# Point mutations in a minibinder designed against acetolactate synthase

The target was acetolactate synthase from Rhodobacterales, possibly a single domain of it.

Target sequence: MTAPDLSAQETAAVALPSGLVVNYLDRIDESPTWRYRYIAPALDEDAVDFAAVAEDMEVLCATHALPQLQHDGRSPERIIVSLMSEKLDFGVMSPEVRQFFESYRVEDNLCIWEVF

Starting binder sequence: MSKRERYKKVFLKALEEIKKELGVKKVSKQDSKNLFLRLVDYLEGKGLNLDDEEMKEEFKKKGKPFVR

This is the structural model for those sequences.
């Protein structure tokens, strides 16, 4: 999927450095924080761990989430990126579904990894 | 104190109690961050408005299955 159609923000496939394939699910407005949620079925594979996908989440923030928010006239202070192996409703915790989360502060139009 | 800083403070207290209850000595900083962000996702998605003690107990209840 190299050229999104007008509805791409719901179902876009994004190519990532690790080779992981993700589909954009949705975003949640918790201004000044925004959550971007993505489905990646391959997260269930044993070889995929947090280290393998950490760069992917930064790329999603920098190349998809932040540009989309700016195009929509938003000025986020923080973006949370979430990968999940299958769809969960917002606020559902399931130990059976693999999820990775990362947070970024937005400074000078850049996603800056937020130290915990 | 910002909302995130308050959440983190309560989470760290909850995590220490979970570790004691389960006999777990260490959880990595990255695993702690991931669990914290997951619990905040839960709290916000359910729309819960809890005081600090209630939040700590909720974080413990929901976080225990994720601590090894």

All structures and outcomes below were predicted by computer, and none was measured.

## R38K + E44L

The first variant, R38K + E44L, was expected to hurt binding severely. In the starting design, Arg38 on the binder's second helix lay against target Met93 and Phe101 and hydrogen-bonded to Gln99, including its backbone. Binder Glu44 sat near the like-charged target Glu30. The variant could not be placed reliably on the target. Lysine keeps arginine's charge but lacks its flat, hydrogen-bonding guanidinium group, a loss that may have outweighed any relief of repulsion by Leu44.

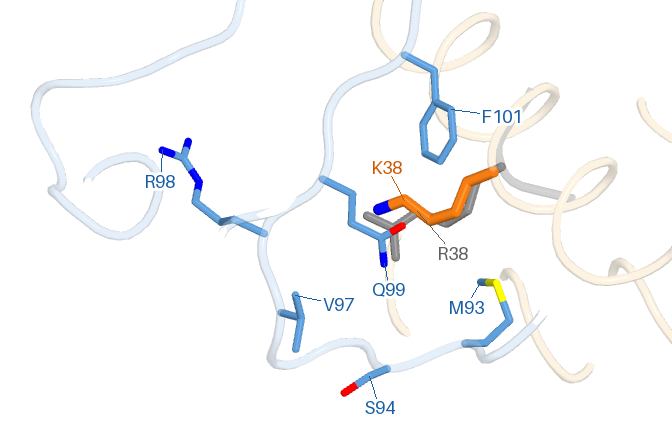
R38K is shown with target Met93, Gln99 and Phe101, with the old side chain in gray, the new one in orange and target residues in blue. Only one of the repeated predictions is pictured each time, with dashes for its possible hydrogen bonds; some don't hold up in repeat predictions, and the text doesn't count them.

## K8R + L12Y + R38E

Together, K8R + L12Y + R38E were predicted to hurt. On the binder's first helix, Arg8 and Tyr12 met target Phe116, as their predecessors had. Glu38 still touched target Met93 and Phe101 and hydrogen-bonded to Gln99, but the bond to the Gln99 backbone passed to binder Asn34. A carboxylate cannot donate to a backbone carbonyl as arginine can, which may have contributed, although the bulkier Tyr12 was also a possible cause.

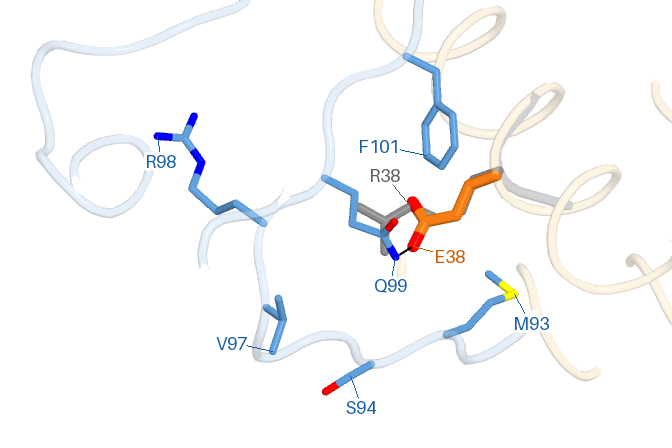
R38E is shown near target Met93, Gln99 and Phe101.

## F36A + Y42L

With F36A + Y42L, binding was expected to suffer badly. Both mutations removed rings from the binder's second helix: Phe36 had rested on target Phe116, and Tyr42 on target Met93. No dependable complex emerged. Aromatic faces pair well with other rings and with methionine sulfur, so the smaller replacements probably left these target residues poorly covered.

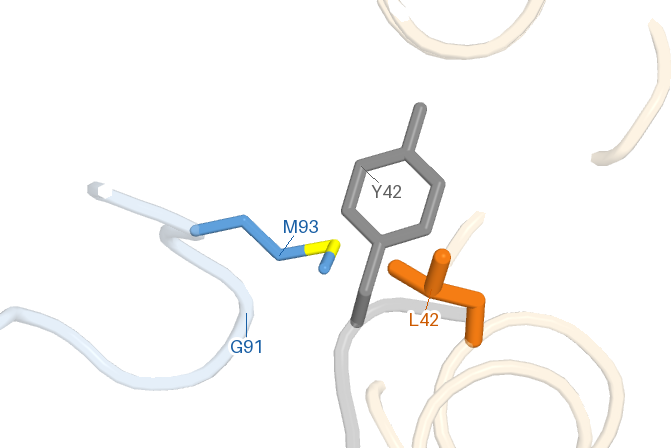
Y42L, laid onto the earlier design's pose, is shown with target Gly91 and Met93.

## R38V + G45Y + K62F

R38V + G45Y + K62F was also predicted to hurt greatly. Binder Gly45 had only grazed target Phe90 and Gly91, while Lys62 on the third helix had touched target Met93. The variant's position on the target was uncertain. Valine's side chain cannot reproduce the hydrogen bonds of Arg38, and the new rings may have crowded the target's loop.

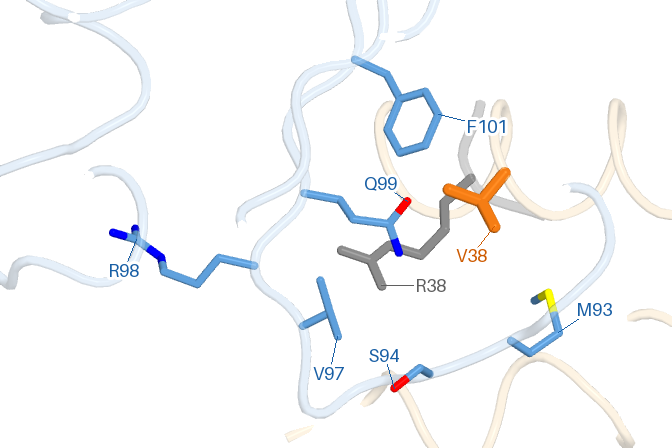
R38V is shown with target Met93, Gln99 and Phe101.

## L12I + F36L

Although chemically conservative, L12I + F36L was expected to do substantial harm. Binder Leu12 and Phe36 had both contacted target Phe116, and their replacements gave no trustworthy binding geometry. Since both mutations preserved hydrophobicity, the result suggested that shape mattered around Phe116, or within the binder's own core.

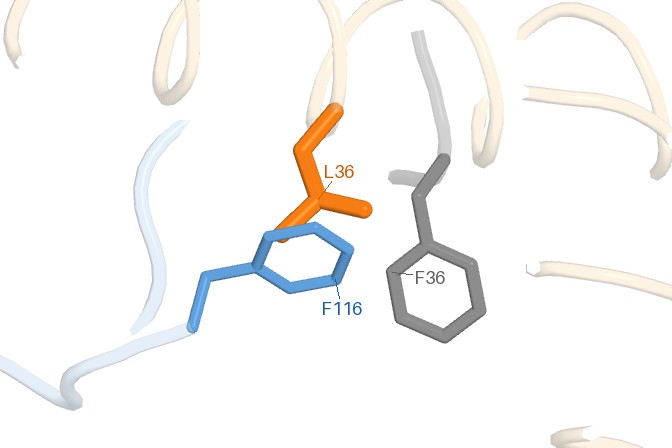
F36L, laid onto the earlier design's pose, is shown beside target Phe116.

## N34V + G45I

The prediction for N34V + G45I was that it would hurt markedly. Binder Asn34 had only brushed target Phe50 and Phe101, and Gly45 had lain at the edge of target Phe90 and Gly91. The variant found no convincing placement. Such faint contacts explained little, but two beta-branched residues could have destabilized the second helix, and isoleucine may have lacked room where glycine fitted.

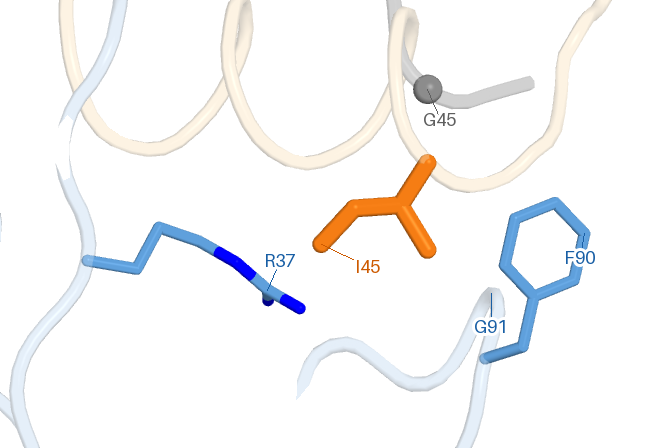
G45I is shown near target Arg37, Phe90 and Gly91.

## K29R + F66Y

K29R + F66Y was expected to help, and it replaced the starting design as the best design so far. Lys29, on the binder's second helix, had scarcely reached target Phe116, whereas Arg29 lay against it. On the third helix, Tyr66 kept the contact with target Met93 but lost that with Pro95. Arginine's planar group suits an aromatic neighbor, making it a plausible source of the gain, though neither mutation was tested alone.

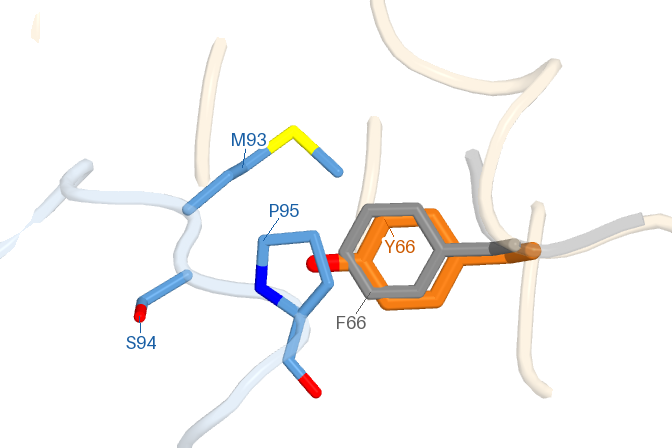
F66Y is shown with target Met93, Ser94 and Pro95.

## K33W + R38E

Relative to this new design, K33W + R38E was predicted to hurt considerably. Binder Lys33 had formed a salt bridge with target Glu102 and a hydrogen bond to the Glu114 backbone. Trp33 still touched target Phe116 and hydrogen-bonded to Glu102, but lost both the charge pairing and the backbone bond. Glu38 again gave up the Gln99 backbone. Binder Asn34 gained bonds to the backbone of target Gln99 and Phe101, which apparently could not compensate.

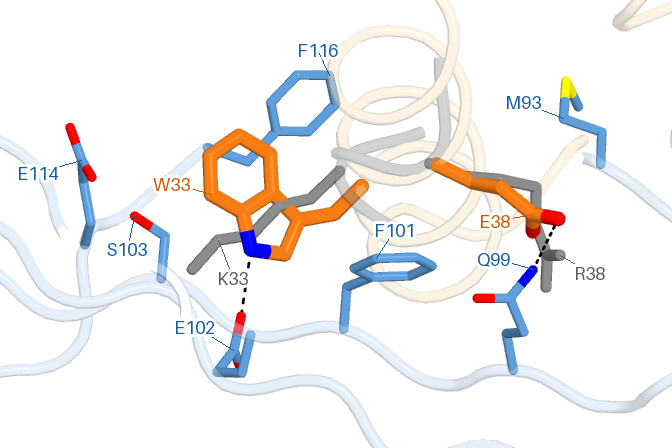
K33W and R38E are shown with target Met93, Gln99, Phe101, Glu102, Glu114 and Phe116.

## R4F + S32A

A large predicted loss of binding followed R4F + S32A. Arg4, on the binder's first helix, had paired with target Glu114 while lying near the like-charged Arg78. Phe4 kept only the Arg78 contact, and Ala32 touched target Phe116 as serine had. Binder Glu5, Arg29 and Lys33 gained polar interactions, but Leu39, Lys62 and Tyr66 all left target Met93. This distant loss suggested a shift of the whole binder.

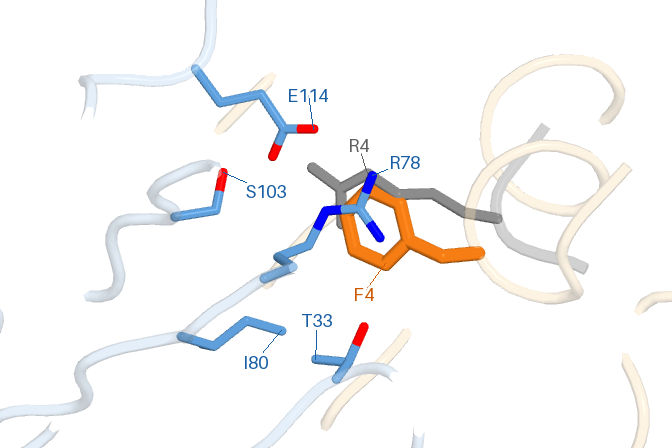
R4F is shown with target Arg78, Ile80 and Glu114.

## R4F + K56V

In contrast, R4F + K56V was expected to help, and it became the best design so far. Phe4 again lay on target Arg78, exchanging the Glu114 salt bridge and nearby repulsion for a ring beside a cation. Position 56, on the binder's third helix, had no persistent target contact before or after. Elsewhere, binder Lys33 gained a hydrogen bond to target Ser103, Asp41 gained one to the Gly91 backbone, and Glu44 reached Phe90. The effect of Phe4 evidently depended on the accompanying mutation, and Val56 may have acted through the binder's fold.

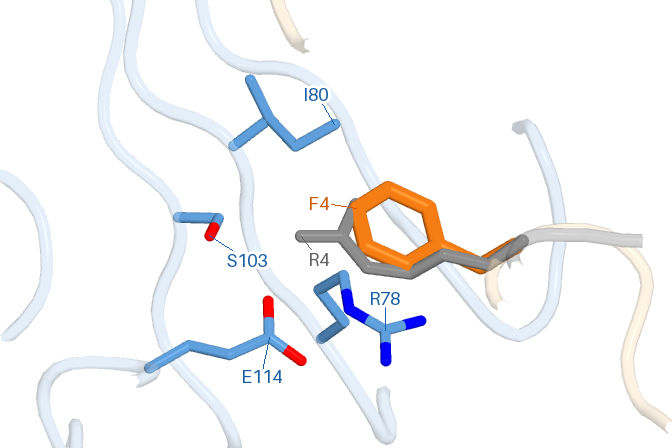
R4F is shown near target Arg78, Ile80, Ser103 and Glu114.

## N34L + D41Q

N34L + D41Q was expected to hurt sharply. By this stage binder Asn34 hydrogen-bonded to the backbone of target Phe101, while Asp41 formed a salt bridge with target Arg35 and a bond to the Gly91 backbone. No reliable complex was obtained. Leucine has no polar side-chain group and glutamine has no charge, so either could have broken an anchor of the second helix.

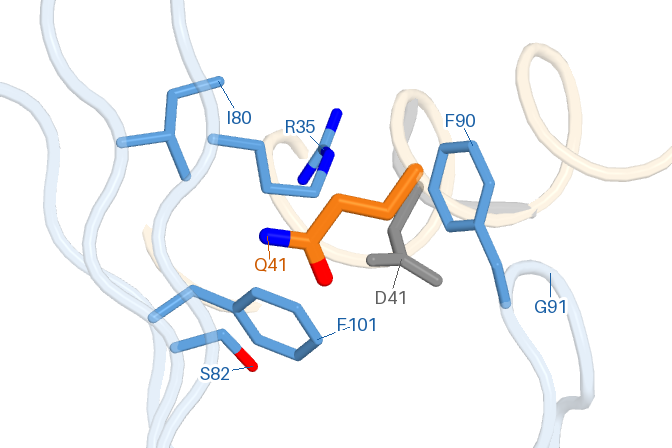
D41Q, laid onto the earlier design's pose, is shown with target Arg35, Phe90, Gly91 and Phe101.

## F36A + Y42I

Binding was predicted to suffer heavily from F36A + Y42I. The binder again lost the rings that met target Phe116 and Met93, and its placement became unreliable. Isoleucine at position 42 did not rescue the combination that had failed with leucine, but because both variants carried Ala36, the importance of Tyr42 itself remained unresolved.

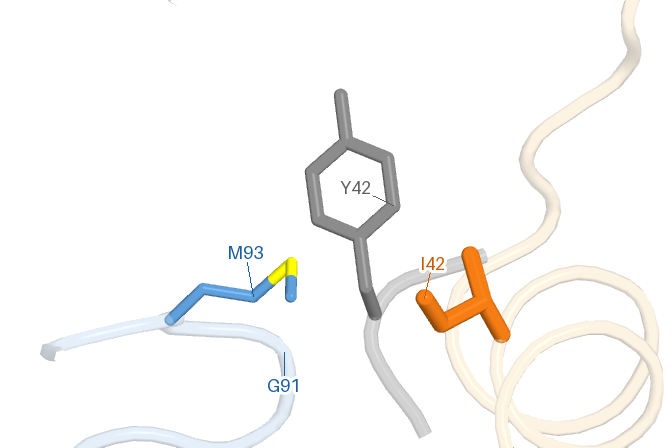
Y42I, laid onto the earlier design's pose, is shown with target Gly91 and Met93.

## K33W + L37R

For K33W + L37R, the expected harm was again large. Binder Lys33 had linked target Glu102, Ser103 and the Glu114 backbone, and Leu37 had rested on the strand from Phe101 to Ser103. The variant had no well-defined binding mode. Tryptophan removed the charge facing Glu102, while arginine probably forced a long, charged side chain into a site suited to a compact nonpolar one.

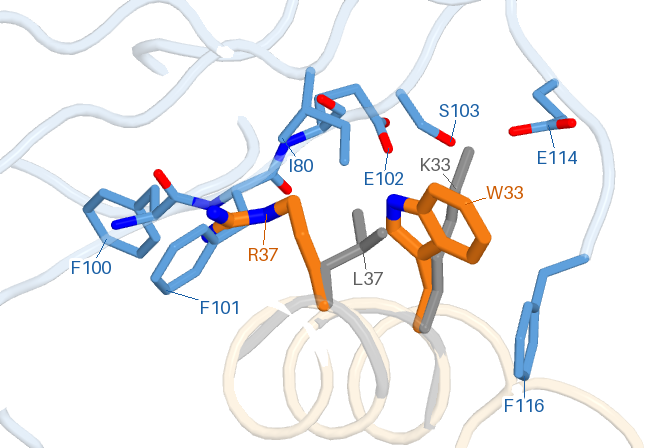
K33W and L37R, laid onto the earlier design's pose, are shown with target Ile80, Phe101, Glu102, Ser103 and Phe116.

## S32A + D41E + F59L

The combination S32A + D41E + F59L was predicted to help and was carried forward. Binder Glu41 left target Phe101 but kept aspartate's interactions with Arg35, Phe90 and the Gly91 backbone, and added a salt bridge to target Arg37. Ala32 stayed on target Phe116, and position 59, on the third helix, remained without lasting target contact. Binder Leu37 gained contact with target Ile80 and a backbone hydrogen bond to Arg35, while Arg38 lost its bond to the Gln99 backbone. Glutamate's longer reach offered the simplest explanation, though it was not isolated. Ala32 and Phe4, unfavorable together earlier, were tolerated here.

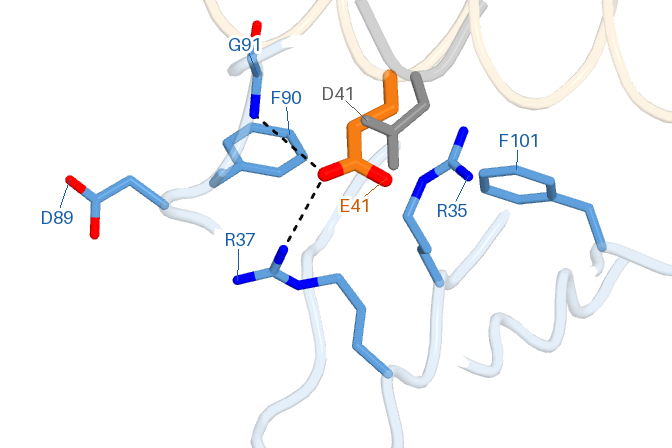
D41E is shown with target Arg35, Arg37, Phe90 and Gly91.

## K3H + N34Y

Against the best design so far, K3H + N34Y was expected to hurt severely. Binder Lys3 had only skimmed target Glu30 and Ser31, whereas Asn34 had touched target Phe101 and hydrogen-bonded to its backbone. The variant could not be positioned with confidence. Tyrosine, like valine and leucine before it, lacks the small amide that presumably suited this approach to the target's strand.

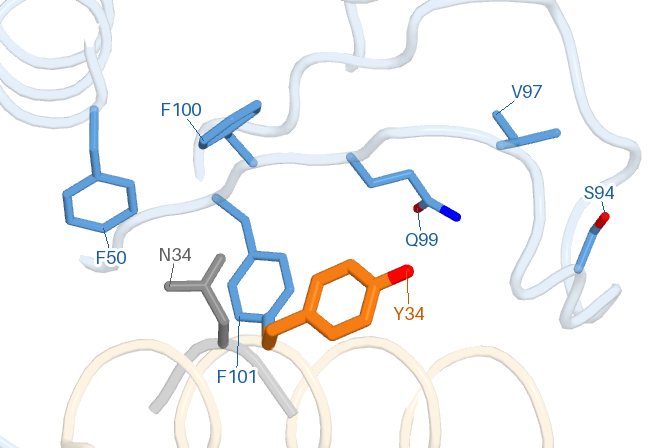
N34Y is shown near target Phe50, Gln99, Phe100 and Phe101.

## A32R + L37T

A32R + L37T was predicted to be very detrimental. Binder Arg32 hardly touched target Phe116, and Leu12 and Arg29 lost that ring too. Thr37 hydrogen-bonded to target Arg35 and touched Gln99 and Phe101, but gave up leucine's contacts with Ile80, Glu102 and Ser103. New contacts from binder Phe4, Glu5 and Lys33 did not offset this. Arginine probably crowded the Phe116 site, while threonine covered too little of the target's sheet.

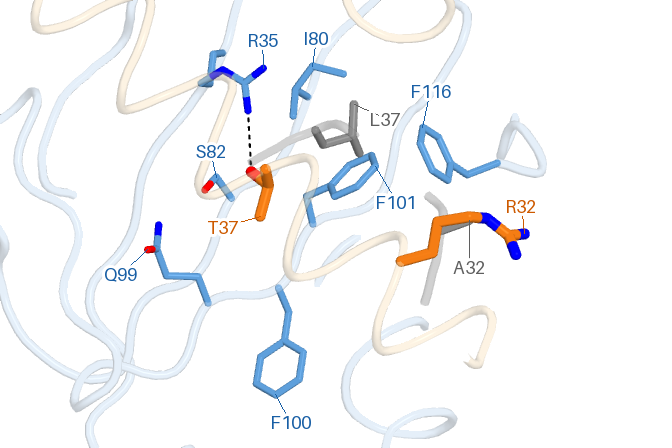
L37T and A32R are shown with target Arg35, Ile80, Gln99, Phe101 and Phe116.

## K8I + E41Q

K8I + E41Q was expected to hurt substantially. Binder Lys8 had lain against target Phe116, and Glu41 had bridged target Arg35 and Arg37. No credible complex resulted. Glutamine nearly matches glutamate in shape, so this second failure with Gln41 pointed toward a need for negative charge, although the shorter, branched Ile8 may have contributed.

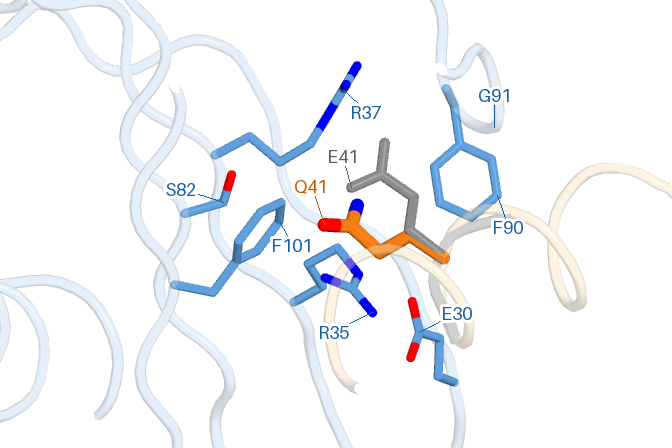
E41Q, laid onto the earlier design's pose, is shown with target Arg35, Arg37, Phe90 and Gly91.

## The resulting design and the target's preferences

The best design overall carried R4F + K29R + S32A + D41E + K56V + F59L + F66Y. Its interface was modelled with confidence, and its predicted binding was far better than that of the starting design.

Final binder sequence: MSKFERYKKVFLKALEEIKKELGVKKVSRQDAKNLFLRLVEYLEGKGLNLDDEEMVEELKKKGKPYVR

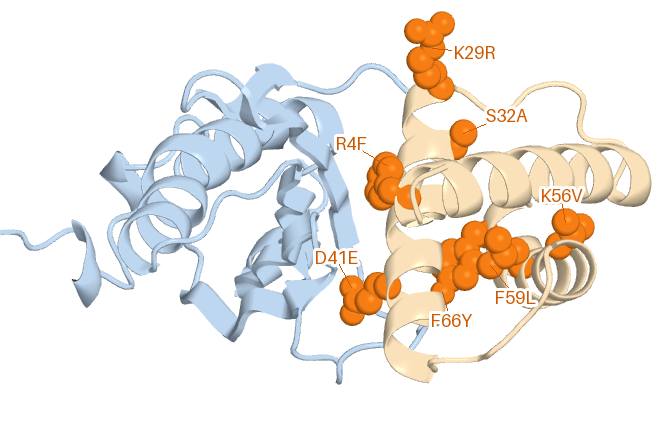
The final complex is shown with the target in pale blue, the binder in pale orange and the side chains that differ from the start as orange spheres.

The predictions favored close packing around two nonpolar target residues. Phe116 was surrounded by binder Lys8, Phe11, Leu12, Arg29, Ala32, Lys33 and Phe36, with an apparent preference for a small residue at position 32 and a ring at 36. Met93 was covered by binder Arg38, Leu39, Tyr42, Lys62 and Tyr66. At the periphery, binder Phe4 suited target Arg78 only in some sequence contexts.

Along the binder's second helix, the predictions favored lysine at 33 for target Glu102, asparagine at 34 for the Phe101 backbone, leucine at 37 for the sheet around Ile80 and Phe101, and arginine at 38 for Gln99. Position 41 appeared to need an acid, with glutamate reaching both target Arg35 and Arg37. Because mutations always came in groups, these preferences remained inferences. On that evidence, the changes to avoid were neutralizing binder positions 33 or 41, replacing Asn34, Leu37 or Arg38, removing the ring at 36, and adding bulk at 32 or 45.